Scientist: The binder covers a surface of helices, strands and loops on an ASCH domain-containing protein, mixing charged side chains with exposed hydrophobic ones.

The target: MDVWAEVEKLQGKTLKTLAQNKPFDVVLVGTQRVIVRPHVRGVERPIRREAIEDAFGELAMRGELTRSEIQERYSNFNPAYVAAILAALPGVTYSLNPIRLRHQAAR

The starting 89-residue minibinder: SKEELLERALEYYLEKLPQANEADMREMISFDFDEFVKKVSSTGKVPYTDETYEAFKKYFDEVVKQAAEDSDMTPEDREELERLRRRRQ

Computed backbone of the complex, before any changes:
């Protein structure tokens, strides 16, 4: 899977955080980062491309990844949005309590 | 210079938040300094003085606080986070 190509398809969409369902816009997907805008305060936040790609890499390798692992390893300030972005990618599902992503091979 | 101010801020916040990833902190500081400048300056420019540095720190402290408040964390997620921190690598 070309992770960044799939992330680029999210530009202009509104997603929701996984546990609290808080909306945020995917404002811009650049070559080195994603800009998101949570609706609550409207303040844009940057997310490094490497944070998303490396988190997906661990998710794909292990088959699962929690939002707390994302926070500790990849995105200290934006784990909620990284988790929601990853969950929007093909083959990724999630469960709650705790938020846990799972990667399923296509069919 | 801008670069000196940003490195000064980076050193300060990595000491304050020792768990933070350096690349992640650098990206946040750089991005939010530019946003801070837009907010406080009609020309898009600021002097790189101690006064500007202290004002930026106050701005960025609020950014850090809001990120913690917006973390989408339930009690079970907090328990998982604490477990990860106790199992240091």
């Amino acid at each position: 899977m070309d992770v960044w190509a799939e992330v680029e398809k999210l530009q202009g969409k509104t997603l929701k955080t996984l546990a609290q369902n808080k909306p945020f816009d995917v404002v811009l997907v650049g070559t080195q980062r994603v800009i998101v805008r949570p609706h609550v305060r409207g303040v844009e936040r940057p997310i490094r491309r490497e944070a998303i790609e490396d988190a997906f890499g661990e998710l794909a390798m292990r088959g699962e990844l929690t939002r707390s692992e994302i926070q500790e390893r990849y995105s200290n300030f934006n784990p909620a949005y990284v988790a929601a972005i990853l969950a929007a990618l093909p083959g990724v599902t999630y469960s709650l309590n705790p938020i846990r992503l799972r990667h399923q091979a296509a069919r | 210079s801008k670069e000196e101010l940003l490195e000064r801020a980076l050193e300060y916040y990595l000491e304050k938040l020792p768990q933070a990833n350096e690349a992640d902190m650098r990206e946040m500081i750089s991005f939010d300094f530019d946003e801070f400048v837009k907010k406080v300056s009609s020309t898009g420019k600021v002097p790189y003085t101690d006064e500007t540095y202290e004002a930026f720190k106050k701005y960025f402290d609020e950014v850090v606080k809001q990120a913690a408040e917006d973390s989408d964390m339930t009690p079970e997620d907090r328990e998982e986070l604490e477990r990860l921190r106790r199992r240091r690598q």

Colleague: Every structure and outcome here is a prediction, with no binding measurements behind it.

Scientist: Binder Ala23 rests on target Arg48, and binder Leu84 on target Ser68, Glu69 and Glu72. With Ala23 to Glu and Leu84 to Phe, would this be a poorer binder?

Colleague: Yes, a far poorer one, by prediction. The design cannot be placed reliably on the target, so neither substitution can be singled out.

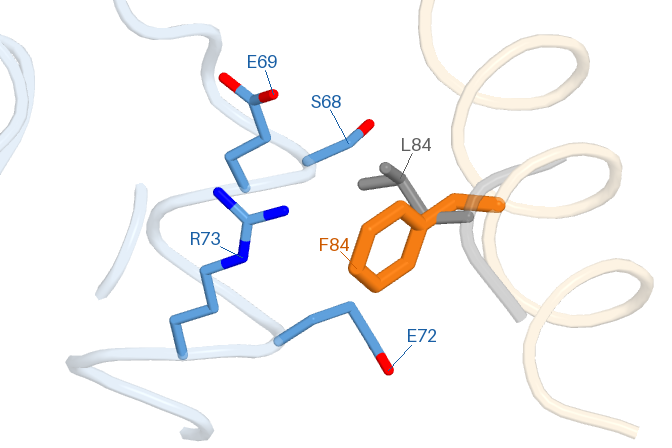
Leu84 to Phe beside target Ser68, Glu69, Glu72 and Arg73, with the old side chain gray, the new one orange and target residues blue. The close-ups each come from a single predicted structure, whose polar contacts are dashed; only those that persist from model to model count as bonds in the text.

Scientist: Binder Glu27 forms a salt bridge with target Arg33, while binder Asp77 hydrogen-bonds with target Ser68 and Ile99. Would you expect Glu27 to Leu with Asp77 to Leu to destabilise the complex?

Colleague: Yes, it is likely destabilised severely. The binding pose is uncertain, though losing two carboxylates beside target arginines is a plausible cause.

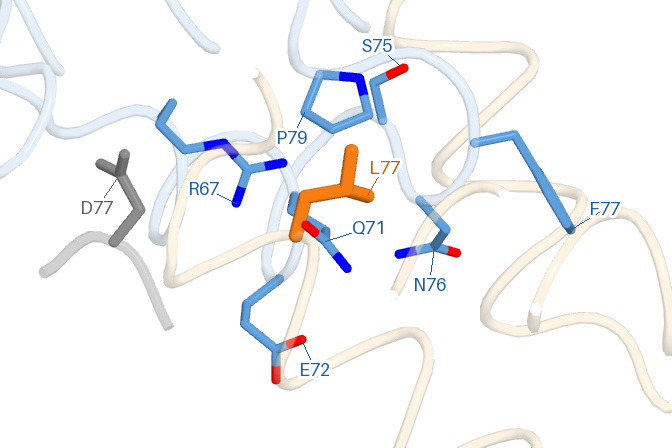
Asp77 to Leu, overlaid on the parent's pose, near target Arg67, Gln71 and Glu72.

Scientist: In which direction does Leu84 to Arg alone push binding, replacing the leucine against target Ser68, Glu69 and Glu72?

Colleague: Sharply downward, in the prediction. The arginine pairs with target Glu72 but approaches the positive target Arg73 and leaves the other two partners. A salt bridge apparently cannot replace the leucine's fit.

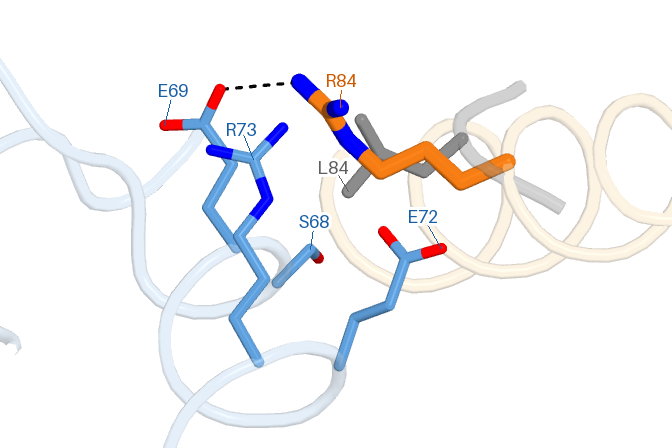
Leu84 to Arg with target Ser68, Glu69, Glu72 and Arg73.

Scientist: Binder Ala20 grazes target Asn76, and binder Asp32 has no lasting contact. How would you categorise Ala20 to Tyr with Asp32 to Phe?

Colleague: Predicted affinity-enhancing, so this becomes the parent sequence. The tyrosine lies against target Asn76 and Phe77, the phenylalanine against target Val43 and Arg45, and binder Phe60 now reaches target Phe77. The pair probably helps by burying more surface.

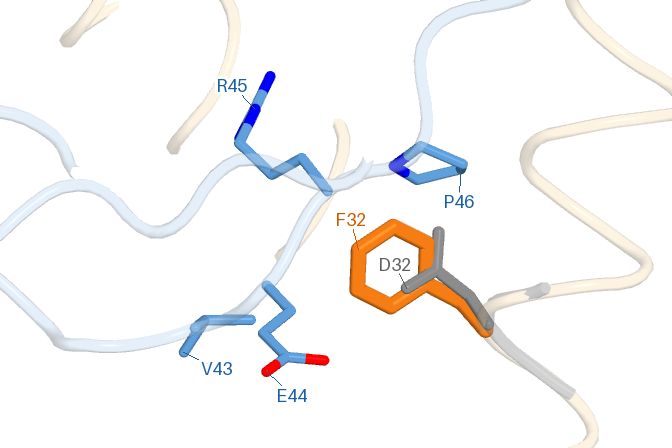
Asp32 to Phe with target Val43, Glu44, Arg45 and Pro46.

Scientist: Binder Ala23 still meets target Arg48, and binder Thr74 brushes target Ala19 and Asn97. Suppose we had Ala23 to Met and Thr74 to Gln. Would binding suffer?

Colleague: No, it is predicted to be about as good, and the parent sequence stays. The glutamine hydrogen-bonds to the target's Asn97 backbone, but the methionine hardly reaches target Arg48, so gains and losses may cancel.

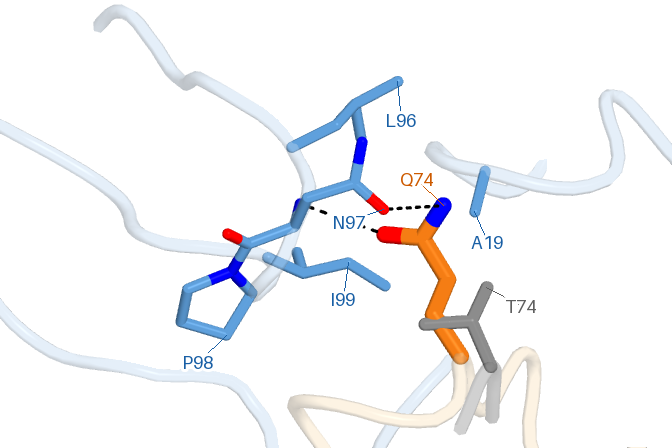
Thr74 to Gln near target Ala19, Asn97 and Pro98.

Scientist: Binder Asp77 nestles against target Arg67, Pro98 and Ile99. Binder Glu80 touches target Ser68, near the like-charged Glu69. Would Asp77 to Val with Glu80 to Lys destabilise the complex?

Colleague: Yes, very much so, the prediction says. Neither new residue keeps a contact, and binder Glu76 and Leu81 lose partners too, suggesting that this helix pulls away.

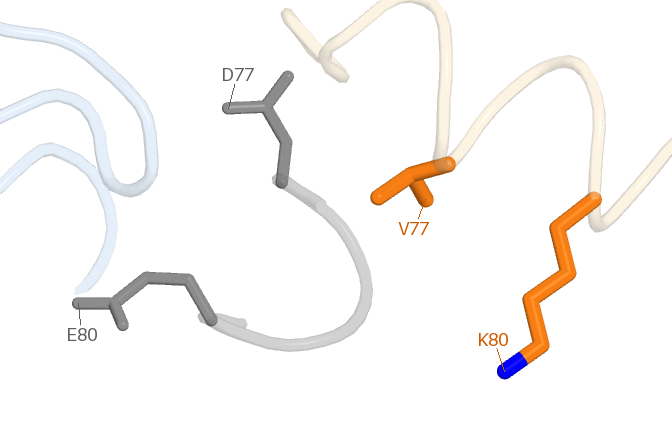
Asp77 to Val and Glu80 to Lys, with the old binder overlaid on the new pose.

Scientist: Binder Pro75 has no regular partner on the target. Which way does Pro75 to Asp push binding?

Colleague: Nowhere; predicted binding stays about level. The aspartate finds no partner either, which probably explains why. The proline stays.

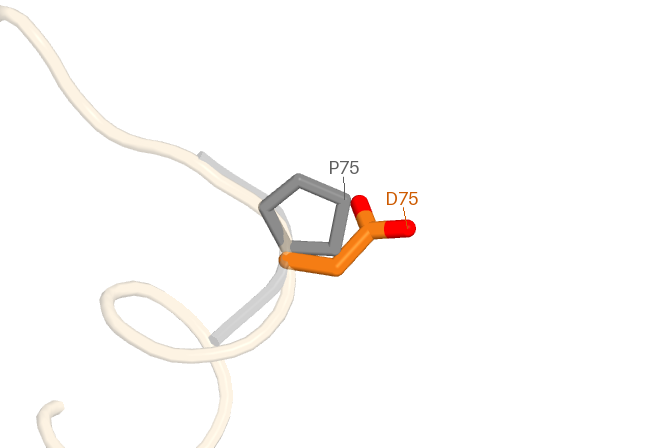
Pro75 to Asp on the binder.

Scientist: Binder Asp70 pairs with target Arg41. Binder Asp72 hydrogen-bonds to target Thr17 and the backbone of Leu18, Ala19 and Gln20. Where do you class Asp70 to Leu with Asp72 to Phe?

Colleague: As affinity-reducing, by prediction. The leucine makes only glancing contacts, while the ring meets target Thr17, Gln20, Lys22, Ala80 and Tyr81. That packing seemingly cannot repay the lost salt bridge and hydrogen bonds.

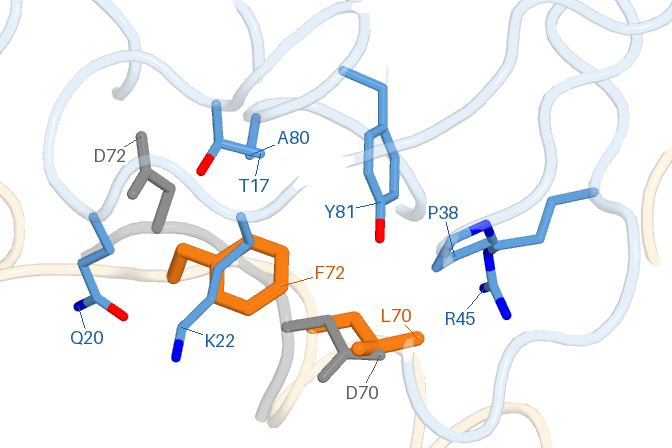
Asp72 to Phe and Asp70 to Leu among target Thr17, Gln20, Arg45 and Tyr81.

Scientist: Binder Asn21 hydrogen-bonds through its backbone to target Asn76, and binder Phe32 covers target Val43 and Arg45. Would Asn21 to Tyr with Phe32 to Ile make a poorer binder?

Colleague: No, one predicted to be much the same, so neither is kept. The tyrosine retains the backbone bond and adds target Arg73 and Tyr74, perhaps offsetting the isoleucine's faint contact with target Val43 and Glu44.

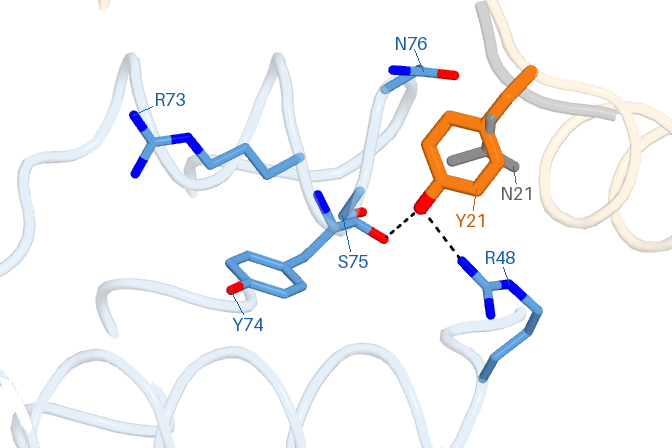
Asn21 to Tyr near target Arg73, Tyr74 and Asn76.

Scientist: Binder Gln19 skims target Asn76, and binder Ala68 makes no steady contact. Would you expect Gln19 to Phe with Ala68 to Glu to destabilise the complex?

Colleague: No, it is likely stabilised, and this becomes the parent sequence. The phenylalanine only grazes target Glu72 and Asn76, and the glutamate stays clear, so their contacts don't explain it. The effect may be indirect: binder Asn21 gains another hydrogen bond to target Asn76, and binder Asp24 meets target Ser75.

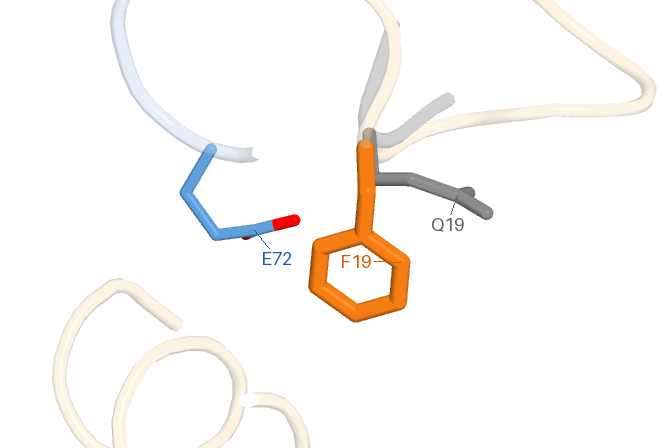
Gln19 to Phe near target Glu72.

Scientist: Binder Asp77 remains bonded to target Ser68 and Ile99, against target Arg67 and Pro98. In which direction does Asp77 to Gln alone move binding?

Colleague: Steeply downward, as modelled. Glutamine keeps both hydrogen bonds but loses target Arg67. Together with the leucine and valine designs, this suggests the site needs a short, negative side chain beside that arginine.

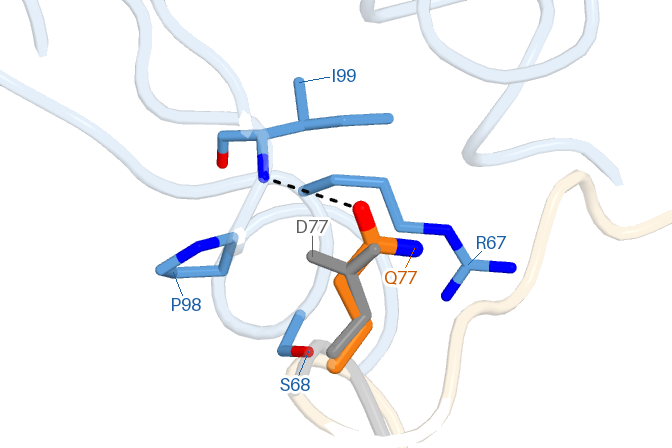
Asp77 to Gln with target Arg67, Ser68, Pro98 and Ile99.

Scientist: Binder Leu81 lies across target Ser68, Gln71 and Glu72. What category fits Leu81 to Asp?

Colleague: Strongly affinity-reducing, in the prediction. Aspartate gains a salt bridge to target Arg67 and a hydrogen bond to Ser68, but gives up the leucine's packing. Burying a charge near target Glu72 is probably costly too.

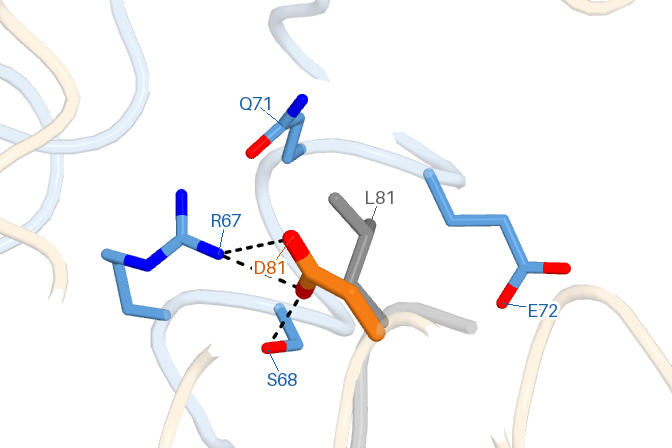
Leu81 to Asp with target Arg67, Ser68, Gln71 and Glu72.

Scientist: Binder Asn21 bonds to target Asn76, and binder Met28 sits against target Pro46 and Phe77. Suppose Asn21 to Tyr and Met28 to Leu were present. Would the binder be poorer?

Colleague: Yes, it is predicted to be poorer. The tyrosine reaches target Glu72 and Arg73, and the leucine keeps methionine's partners, but binder Met25 and Phe60 lose target Phe77. Branching may disturb that cluster, although the tyrosine could share the blame.

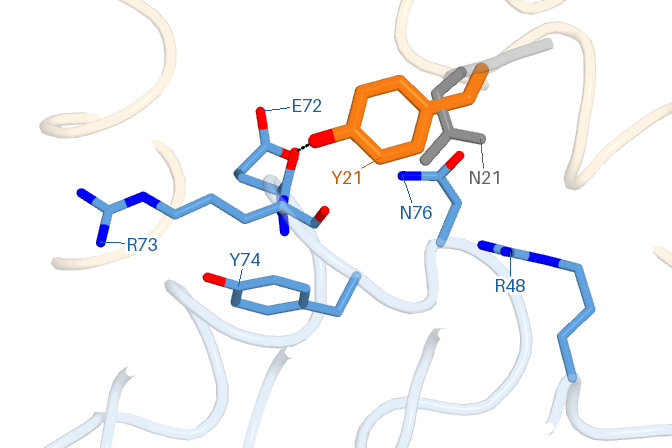
Asn21 to Tyr near target Glu72, Arg73 and Asn76.

Scientist: Binder Asp72 holds the target's Thr17 to Gln20 stretch through hydrogen bonds. Would Asp72 to Glu destabilise the complex?

Colleague: Yes, it is likely destabilised greatly. The charge is unchanged, yet those bonds vanish, leaving only contact with target Gln20. One extra methylene apparently carries the carboxylate past the backbone groups that cradle it.

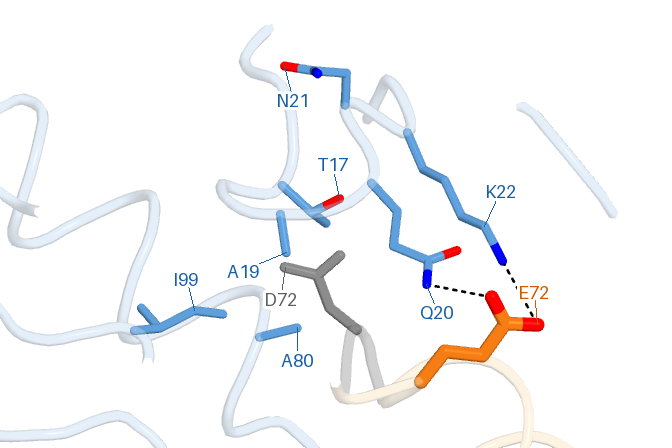
Asp72 to Glu near target Thr17, Ala19 and Gln20.

Scientist: Binder Val64 and Ala67 both touch target Phe77. Which way does Val64 to Ala with Ala67 to Leu push binding?

Colleague: Downward, by prediction. The alanine scarcely reaches the ring, while the leucine contacts it and target Arg45. Shifting the bulk probably spoils the fit around the ring.

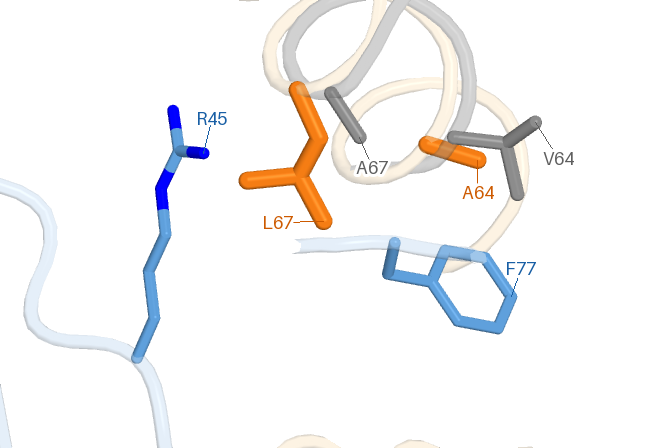
Ala67 to Leu and Val64 to Ala with target Arg45 and Phe77.

Scientist: Binder Phe32 now rests on target Val43, and binder Glu76 on target Asn97 and Pro98. How do you categorise Phe32 to Tyr with Glu76 to Phe?

Colleague: Predicted affinity-reducing. The tyrosine trades target Val43 for Pro46 and a hydrogen bond to the Glu44 backbone, while the new phenylalanine keeps glutamate's partners. The contacts offer no clear cause.

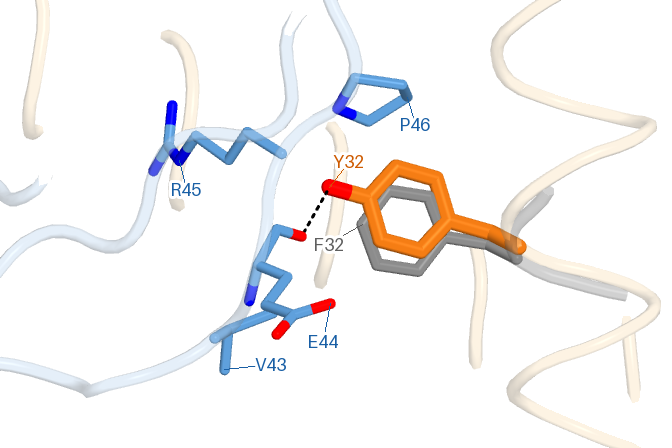
Phe32 to Tyr with target Val43, Glu44, Arg45 and Pro46.

Scientist: Binder Met28 still lies against target Pro46 and Phe77. Would Met28 to Gln give a poorer binder?

Colleague: No, a better one is predicted, and it is kept. Glutamine retains both partners and hydrogen-bonds to the target's Pro46 backbone, while binder Phe32 gains target Arg45 and Pro46. Its amide probably satisfies a backbone group that methionine and leucine leave unpaired.

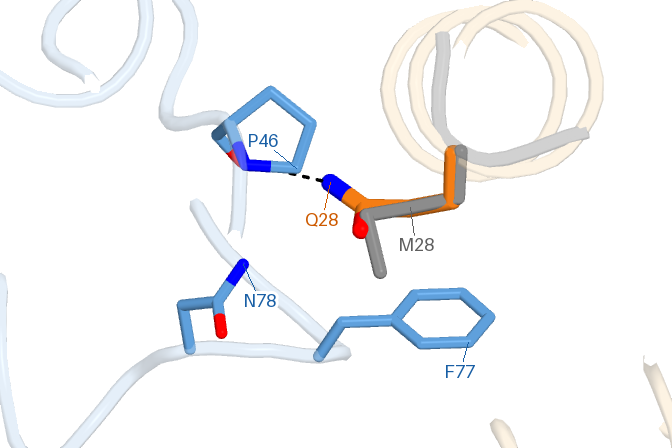
Met28 to Gln with target Pro46, Phe77 and Asn78.

Scientist: Which design comes out best overall?

Colleague: That one, predicted to bind far better than the start, with a confidently modelled interface. It carries Gln19 to Phe, Ala20 to Tyr, Met28 to Gln, Asp32 to Phe and Ala68 to Glu.

Its sequence: SKEELLERALEYYLEKLPFYNEADMREQISFFFDEFVKKVSSTGKVPYTDETYEAFKKYFDEVVKQAEEDSDMTPEDREELERLRRRRQ

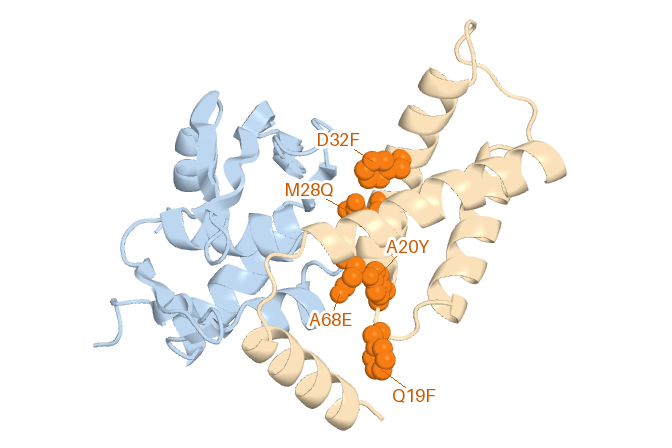
The whole final complex, with the target pale blue, the binder pale orange and the changed side chains as orange spheres.

Scientist: What does this target want from a binder?

Colleague: The predictions favor enclosing target Phe77 with binder Tyr20, Met25, Gln28, Phe60, Val64 and Ala67, with the glutamine also bonding to target backbone. Binder Phe32 covers the neighbouring target strand and Val43, though its benefit is never isolated. Acidic binder residues 24, 27, 69 and 70 pair with target arginines.

The clearest preferences are for aspartate at binder positions 72 and 77, and leucine at 81 and 84 against the target helix. The predictions argue against lengthening or neutralising those aspartates, and against trading either leucine's packing for a charge, even when a new salt bridge forms.